The binder covers a surface of the Thoeris anti-defense 2-like domain-containing protein that runs from the end of a helix, along strands bearing both positive and negative charges, to a short second helix and its adjoining loop. It is a 94-residue minibinder that meets this target mainly through two helices.

Target sequence: MLSNQSFGQALYAAKLGKRISREGWNGKNMFVFQRPEDKLSLKTVVQQVKSLPQSVKDFLHVNCKNENGDAIPLEDGKPVKFGAYLCMYAADGSIVNGWLASQTDMLATDWCILD

Starting binder: GNVQTLTKAQVRSSFISRAENSSPRLEDLLEEDKNGKIVISKEVFSEFAQSHIESFLEVMKEKNLVFEGSEEELKALLKQWMAEFIESFIKKLN

A model of the two together, with the target as the first chain:
């Protein structure tokens, strides 16, 4: 465990798969972590990704086109990037997707890098 | 900045921790066969693995992290560890 880190140092560690926390959270067992990006073929996204609504999959399929606007097979479609984002393990034991650092969090120097 | 050399254990720990944190996206990619068994297609397996390996290598490069062994050894280990991770994950669901 490293302590007394800046937000930049903590964020750096989170990108490497570490958990990060603030001393000022006073032992509430709260921490932040990164979910890394995924880049998947359009075919995989449309046919395999269970959590996307069918309306989103239909949109992606319908818009799988060449430069002339002609429909093309999903195998030839543009890959889809699922961007990385930060999450928090909250005090109530839930995981919050899309944690947003406050100004106080970004300027803090009491960050701890966990394993 | 200075180059930091990572041991095999340090690389594995970071890489697998990142892969674990990509759930539920792995769960999203799994299928059920006709017998109700949870499986993953070879194509989807390769796409997931390639995505995470490439992302991890980019982070290492960005952070001036270097593996203690050869580049060829690193890439082989990442592939091996990803396969072990995915297989273990699926086994726990069956």
């Amino acid at each position: 465990m490293l302590s007394n880190q800046s937000f930049g140092q903590a964020l750096y560690a989170a990108k490497l798969g570490k958990r990060i926390s603030r001393e000022g959270w006073n032992g509430k067992n709260m921490f932040v972590f990164q979910r890394p990006e995924d880049k998947l073929s359009l075919k995989t996204v449309v046919q395999q990704v269970k959590s996307l609504p069918q309306s989103v999959k239909d949109f992606l399929h319908v818009n799988c086109k060449n430069e002339n606007g002609d429909a093309i097979p999903l195998e030839d479609g543009k890959p889809v990037k699922f961007g990385a984002y930060l999450c928090m393990y909250a005090a109530d034991g839930s995981i919050v997707n899309g944690w947003l650092a406050s100004q106080t969090d970004m300027l803090a120097t009491d960050w701890c890098i966990l394993d | 900045g200075n180059v930091q050399t990572l041991t095999k254990a340090q690389v594995r720990s970071s890489f697998i921790s990142r892969a674990e944190n990509s759930s539920p996206r792995l769960e999203d990619l799994l299928e059920e066969d006709k017998n109700g068994k949870i499986v993953i297609s070879k194509e989807v397996f390769s796409e997931f693995a390639q995505s995470h390996i490439e992302s991890f290598l980019e982070v290492m490069k960005e952070k001036n992290l270097v593996f203690e062994g050869s580049e060829e050894e690193l890439k082989a280990l990442l592939k091996q560890w990803m396969a072990e991770f995915i297989e273990s994950f699926i086994k726990k669901l069956n």

Every structure here, and every gain, loss or tie, is a computational estimate rather than a measurement. Each mutant is compared with the parent sequence, the best binder so far, and mutations are always in the binder.

What happens with R18->W + S22->G in helix 1 and E43->D + F48->V in helix 2, all made together?

Prediction: Affinity is predicted to decrease. R18 had hydrogen-bonded to target K15 and Q34 and rested against target L16 and P36, while the other three made only glancing contact. The mutant cannot be placed reliably; losing arginine is a plausible cause, though it is not isolated here.

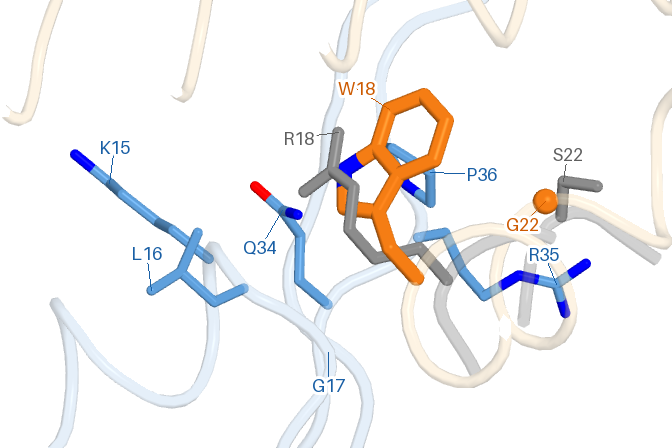
R18->W + S22->G near target K15, L16, Q34 and P36, with old side chains gray, new ones orange and target residues blue. These views use one predicted model apiece and draw its polar contacts as dashes; the text goes by what most predictions agree on, which may be fewer bonds.

How does E62->Y, in helix 2, fare?

Prediction: It comes out behind in the prediction. The glutamate only grazed target K15, and the tyrosine mutant has no dependable pose. A negative charge near that lysine may help even without close contact.

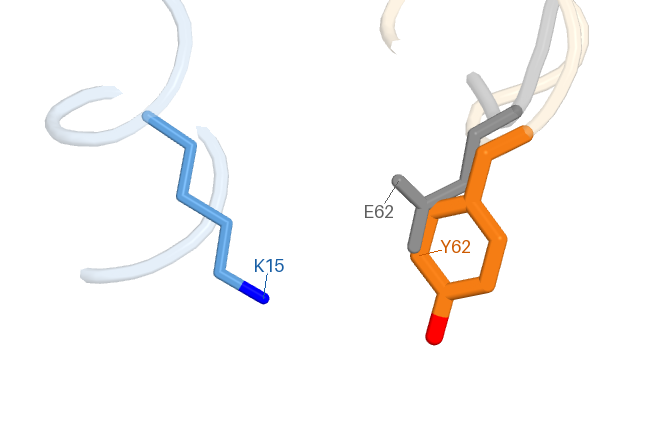
E62->Y beside target K15.

What does S23->E do in helix 1?

Prediction: Predicted affinity falls. Serine lay at the fringe of target R35, so glutamate might seem a natural partner. The modelled complex is uncertain, however, and the contacts do not explain the loss.

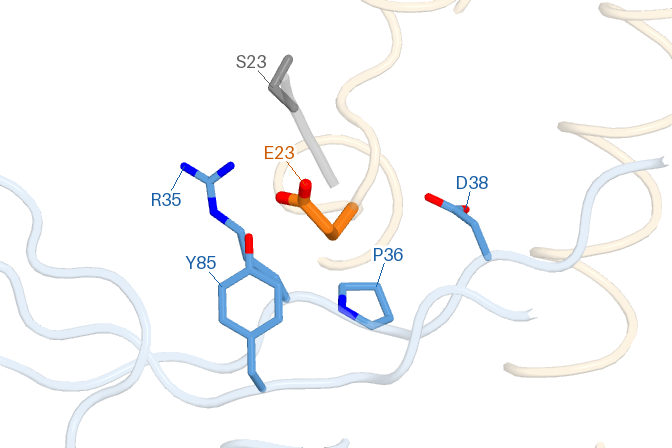
S23->E overlaid on the parent pose, near target R35, P36 and D38.

What about a charge reversal in helix 2, E47->R?

Prediction: It is predicted to diminish binding. Glutamate hydrogen-bonded to the target's S41 backbone and its S41 and T44 hydroxyls. Arginine yields no trustworthy pose, probably because a donor cannot replace an acceptor there.

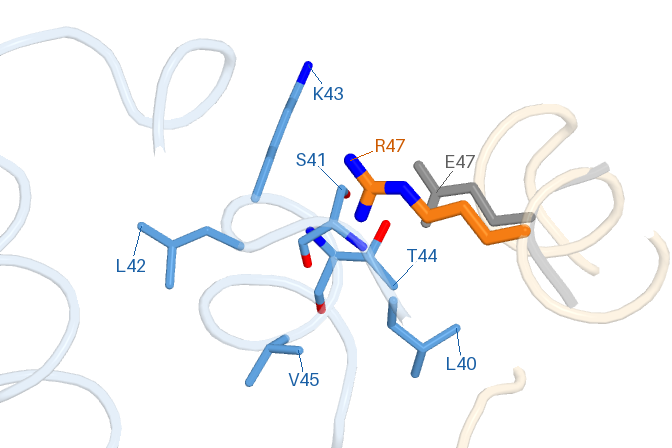
E47->R overlaid on the parent pose, near target S41, K43 and T44.

Where does N21->L, in helix 1, lead?

Prediction: Predicted affinity increases, and this mutant becomes the parent sequence. Leucine keeps asparagine's contact with target F33 and the backbone hydrogen bond to target R35, and also reaches target G17. Extra nonpolar burial may help, although hydrogen bonds also shift: binder S14 and R18 lose some, while E27 and D28 gain others.

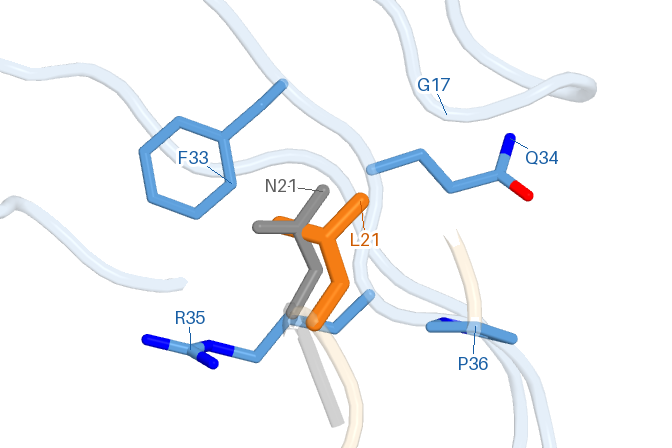
N21->L among target G17, F33 and R35.

And leucine a turn earlier, R18->L?

Prediction: Predicted affinity falls sharply. Arginine bonded to the target's K15 backbone and lay against its L16 and P36; the mutant has no reliable placement. Leucine's side chain cannot donate a hydrogen bond, suggesting that nonpolar bulk alone is insufficient at this helix end.

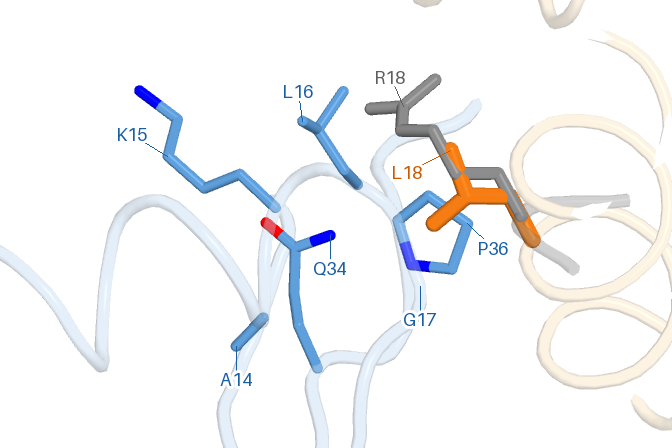
R18->L near target K15, L16 and P36.

What comes of R18->F + L21->F + R25->L + D28->Q, along helix 1?

Prediction: The predicted effect is strongly negative. Besides replacing R18 and enlarging L21, this removes R25's salt bridge to target D38 and alters D28, which bonded to the target's K50 and S51. With no credible pose, the blame cannot be divided.

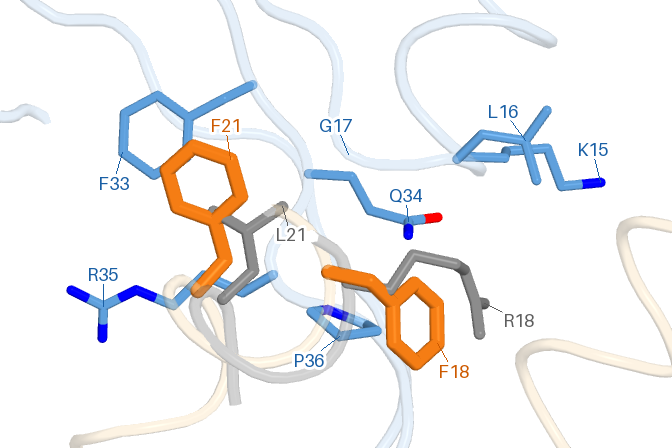
R18->F + L21->F near target K15, L16, F33 and P36.

How does K63->Q, in helix 2, compare?

Prediction: Predicted affinity rises greatly, and Q63 joins the parent sequence. Lysine simply leaned on target Y12; glutamine also bonds to that residue's backbone and touches target L16. Removing a positive charge near target K15 may help too. The gain comes even though binder R25 loses its salt bridge.

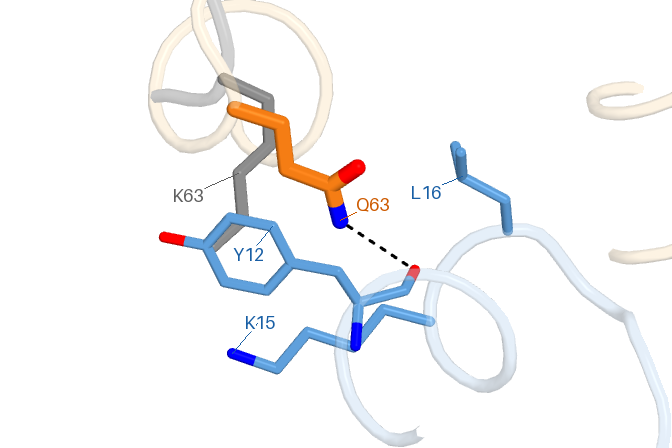
K63->Q beside target Y12, K15 and L16.

What follows from S51->E in the binder's second helix?

Prediction: Predicted affinity decreases. Serine hydrogen-bonded to the target's K39 backbone. Glutamate touches target D38 and K39, but loses that bond and approaches target E37, where repulsion is likely.

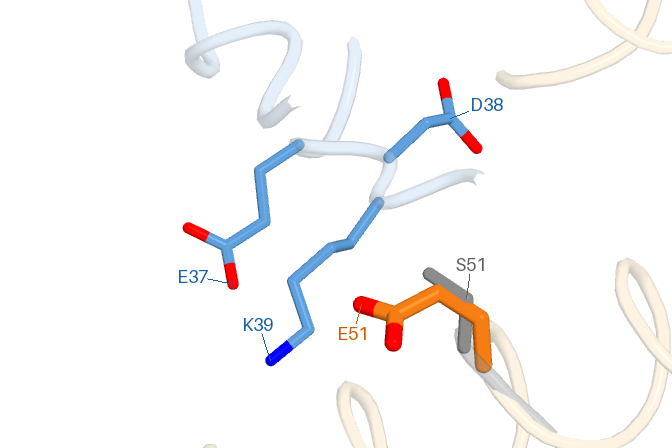
Binder S51->E facing target E37, D38 and K39.

What is the net effect of S14->Y + P24->D + D28->L + E31->H, in helix 1 and the following strand?

Prediction: The mutant comes out far behind in the prediction. Y14 adds contact with target K18, and D24 forms a salt bridge with target R35. But L28 loses the hydrogen bonds to target K50 and S51, and H31 loses the one to target Q48. These polar losses probably outweigh the additions.

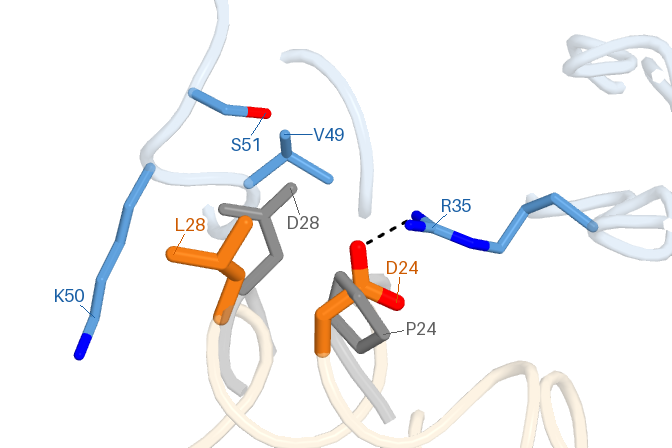
P24->D + D28->L with target R35, V49, K50 and S51.

Suppose both helices become more hydrophobic, with S14->V + S17->W + V44->L + Q63->I?

Prediction: This is predicted to diminish binding greatly. V14 still meets target L16, while W17 adds target K18 and L44 adds target T44. I63 keeps its packing but gives up the bond to target Y12, a possible cause, though binder E31 also loses its bond to target Q48.

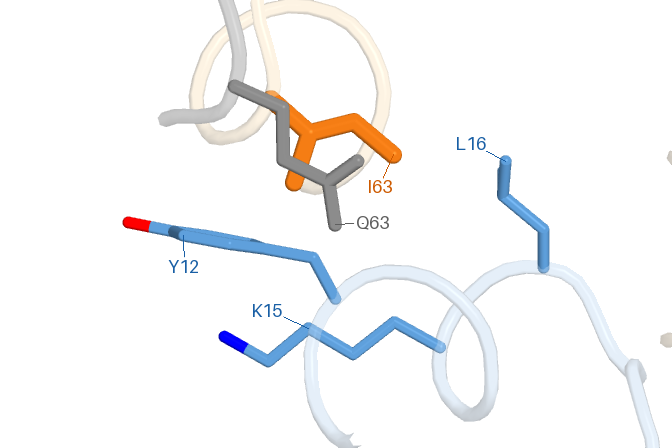
Q63->I beside target Y12, K15 and L16.

What does V59->N change in helix 2?

Prediction: The predicted effect is negative. Valine sat against target K15 and L16, which asparagine hardly reaches, and binder S14 and L65 also lose contact with L16. A polar amide seems poorly suited to this nonpolar spot.

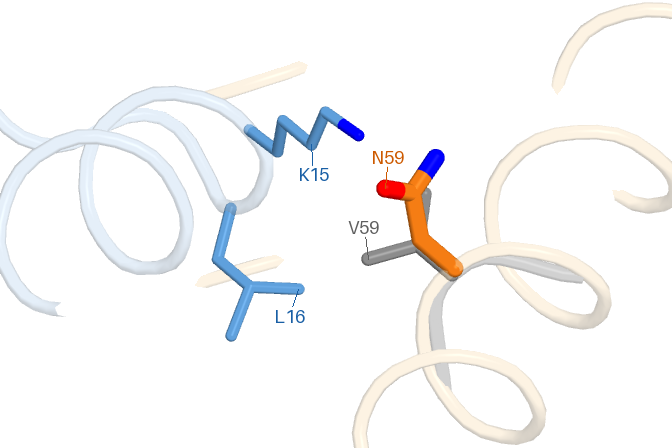
V59->N near target K15 and L16.

How about adding a hydroxyl in helix 2, with F48->Y?

Prediction: Predicted affinity is essentially unchanged, so F48 stays. Both rings merely brush target D38 and L40, apparently leaving the hydroxyl little to do.

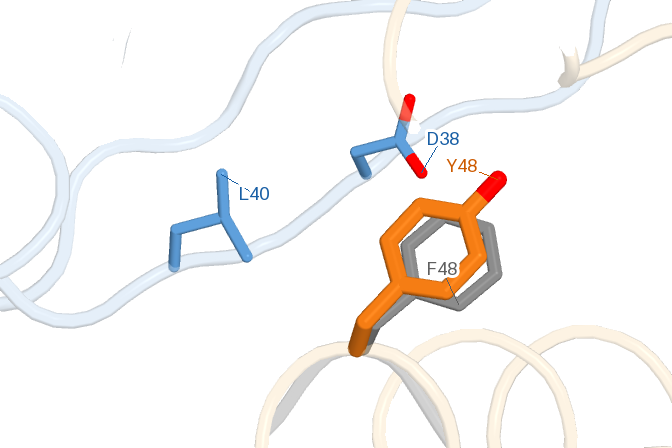
F48->Y near target D38 and L40.

Where does R25->K + E27->L + E47->D + L65->R land?

Prediction: Predicted affinity decreases steeply. All four positions keep their contacts, including D47's bonds to target S41 and T44, so the contacts explain little. Binder L21 does lose its backbone bond to target R35, and R65, on a strand, puts a charge against nonpolar target L16, which may be costly.

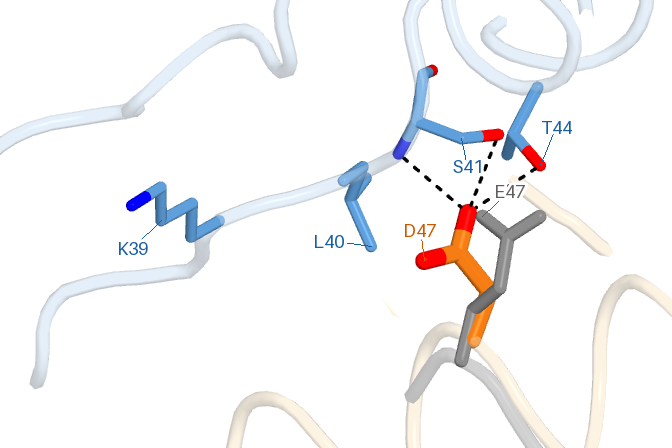
E47->D near target L40, S41 and T44.

What if E27->Q removes a charge from helix 1?

Prediction: The predicted effect is neutral, and E27 is kept. Its backbone hydrogen bond to target K50 disappears, while binder R25 gains a bond to target S51, perhaps compensating.

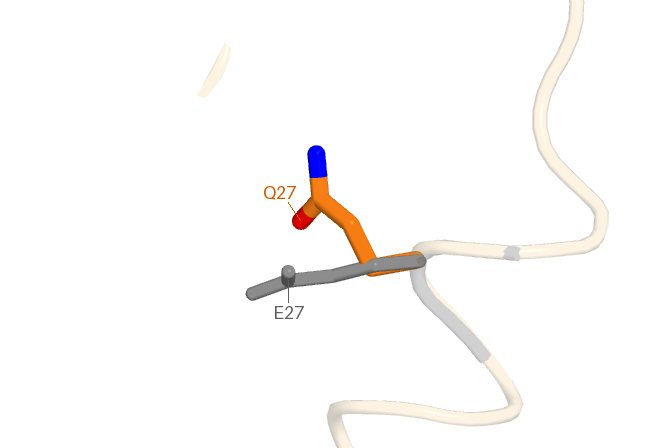
E27->Q, with no target residue near enough to draw.

How does the binder respond to L21->G + R25->T + V59->Q + Q63->F?

Prediction: Predicted affinity falls a long way. T25 hydrogen-bonds to target R35 and D38, but G21 gives up leucine's packing, Q59 scarcely meets target K15 and L16, and F63 lacks the bond to target Y12. Any of these losses could contribute.

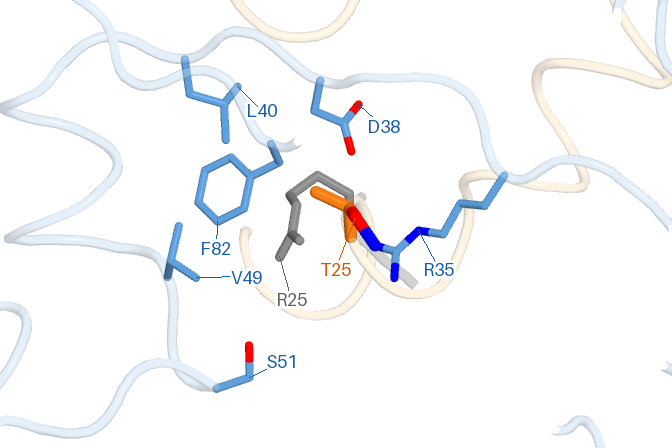
R25->T among target R35, D38, L40 and F82.

And to L21->N + P24->D + R25->T + H52->K?

Prediction: This is predicted to boost binding, and it becomes the parent sequence. The restored N21 trades contact with target G17 and F33 for a bond to the target's Q34 backbone. D24 forms a salt bridge with target R35, where proline only rested. T25 gives up arginine's reach to target L40 and F82 but bonds to target R35 and D38. In helix 2, where histidine hardly touched, K52 pairs with target D38 and bonds to the target's E37 backbone, despite the nearby positive R35. This polar network probably explains the gain, but no single mutation can be credited; D24 and T25 each appeared earlier in losing combinations.

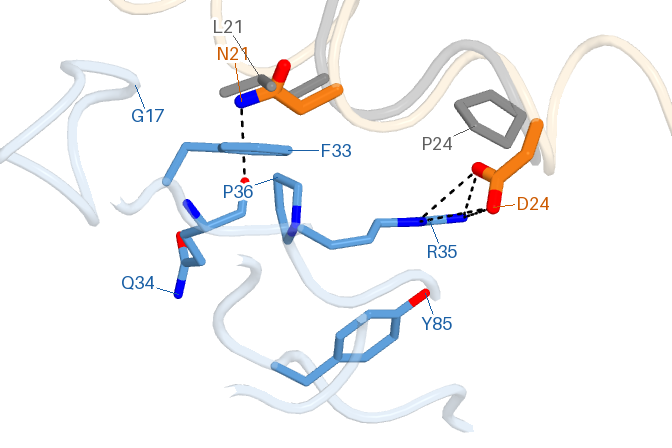
L21->N + P24->D near target F33, Q34, R35 and P36.

That mutant is the best overall, far ahead of the start in predicted affinity, and carries the net mutations P24->D + R25->T + H52->K + K63->Q.

Final binder: GNVQTLTKAQVRSSFISRAENSSDTLEDLLEEDKNGKIVISKEVFSEFAQSKIESFLEVMKEQNLVFEGSEEELKALLKQWMAEFIESFIKKLN

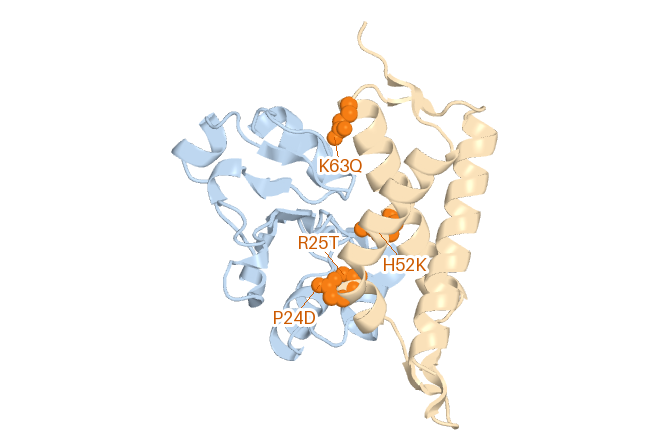
The final complex, with the target pale blue, the binder pale orange and side chains that differ from the start as orange spheres.

So what does this target want? Around its Y12, K15 and L16, the predictions favor packing combined with hydrogen bonds to its backbone: glutamine at binder position 63, the clearest single gain, arginine at 18, nonpolar valine at 59 and glutamate at 62. Along the target's Q34 to D38 stretch, they favor the polar set N21, D24, T25 and K52, although leucine beat asparagine at 21 before the others arrived. Farther along, they favor small binder S51 against the target's K39 backbone, an acceptor at 47 for target S41 and T44, and probably binder D28 at the target's K50 loop.

The predictions argue against hydrophobic replacements for binder R18, a polar residue at 59, a positive charge at 47 and glutamate at 23 or 51. Combinations that exchange hydrogen bonds for hydrophobic bulk generally fare poorly.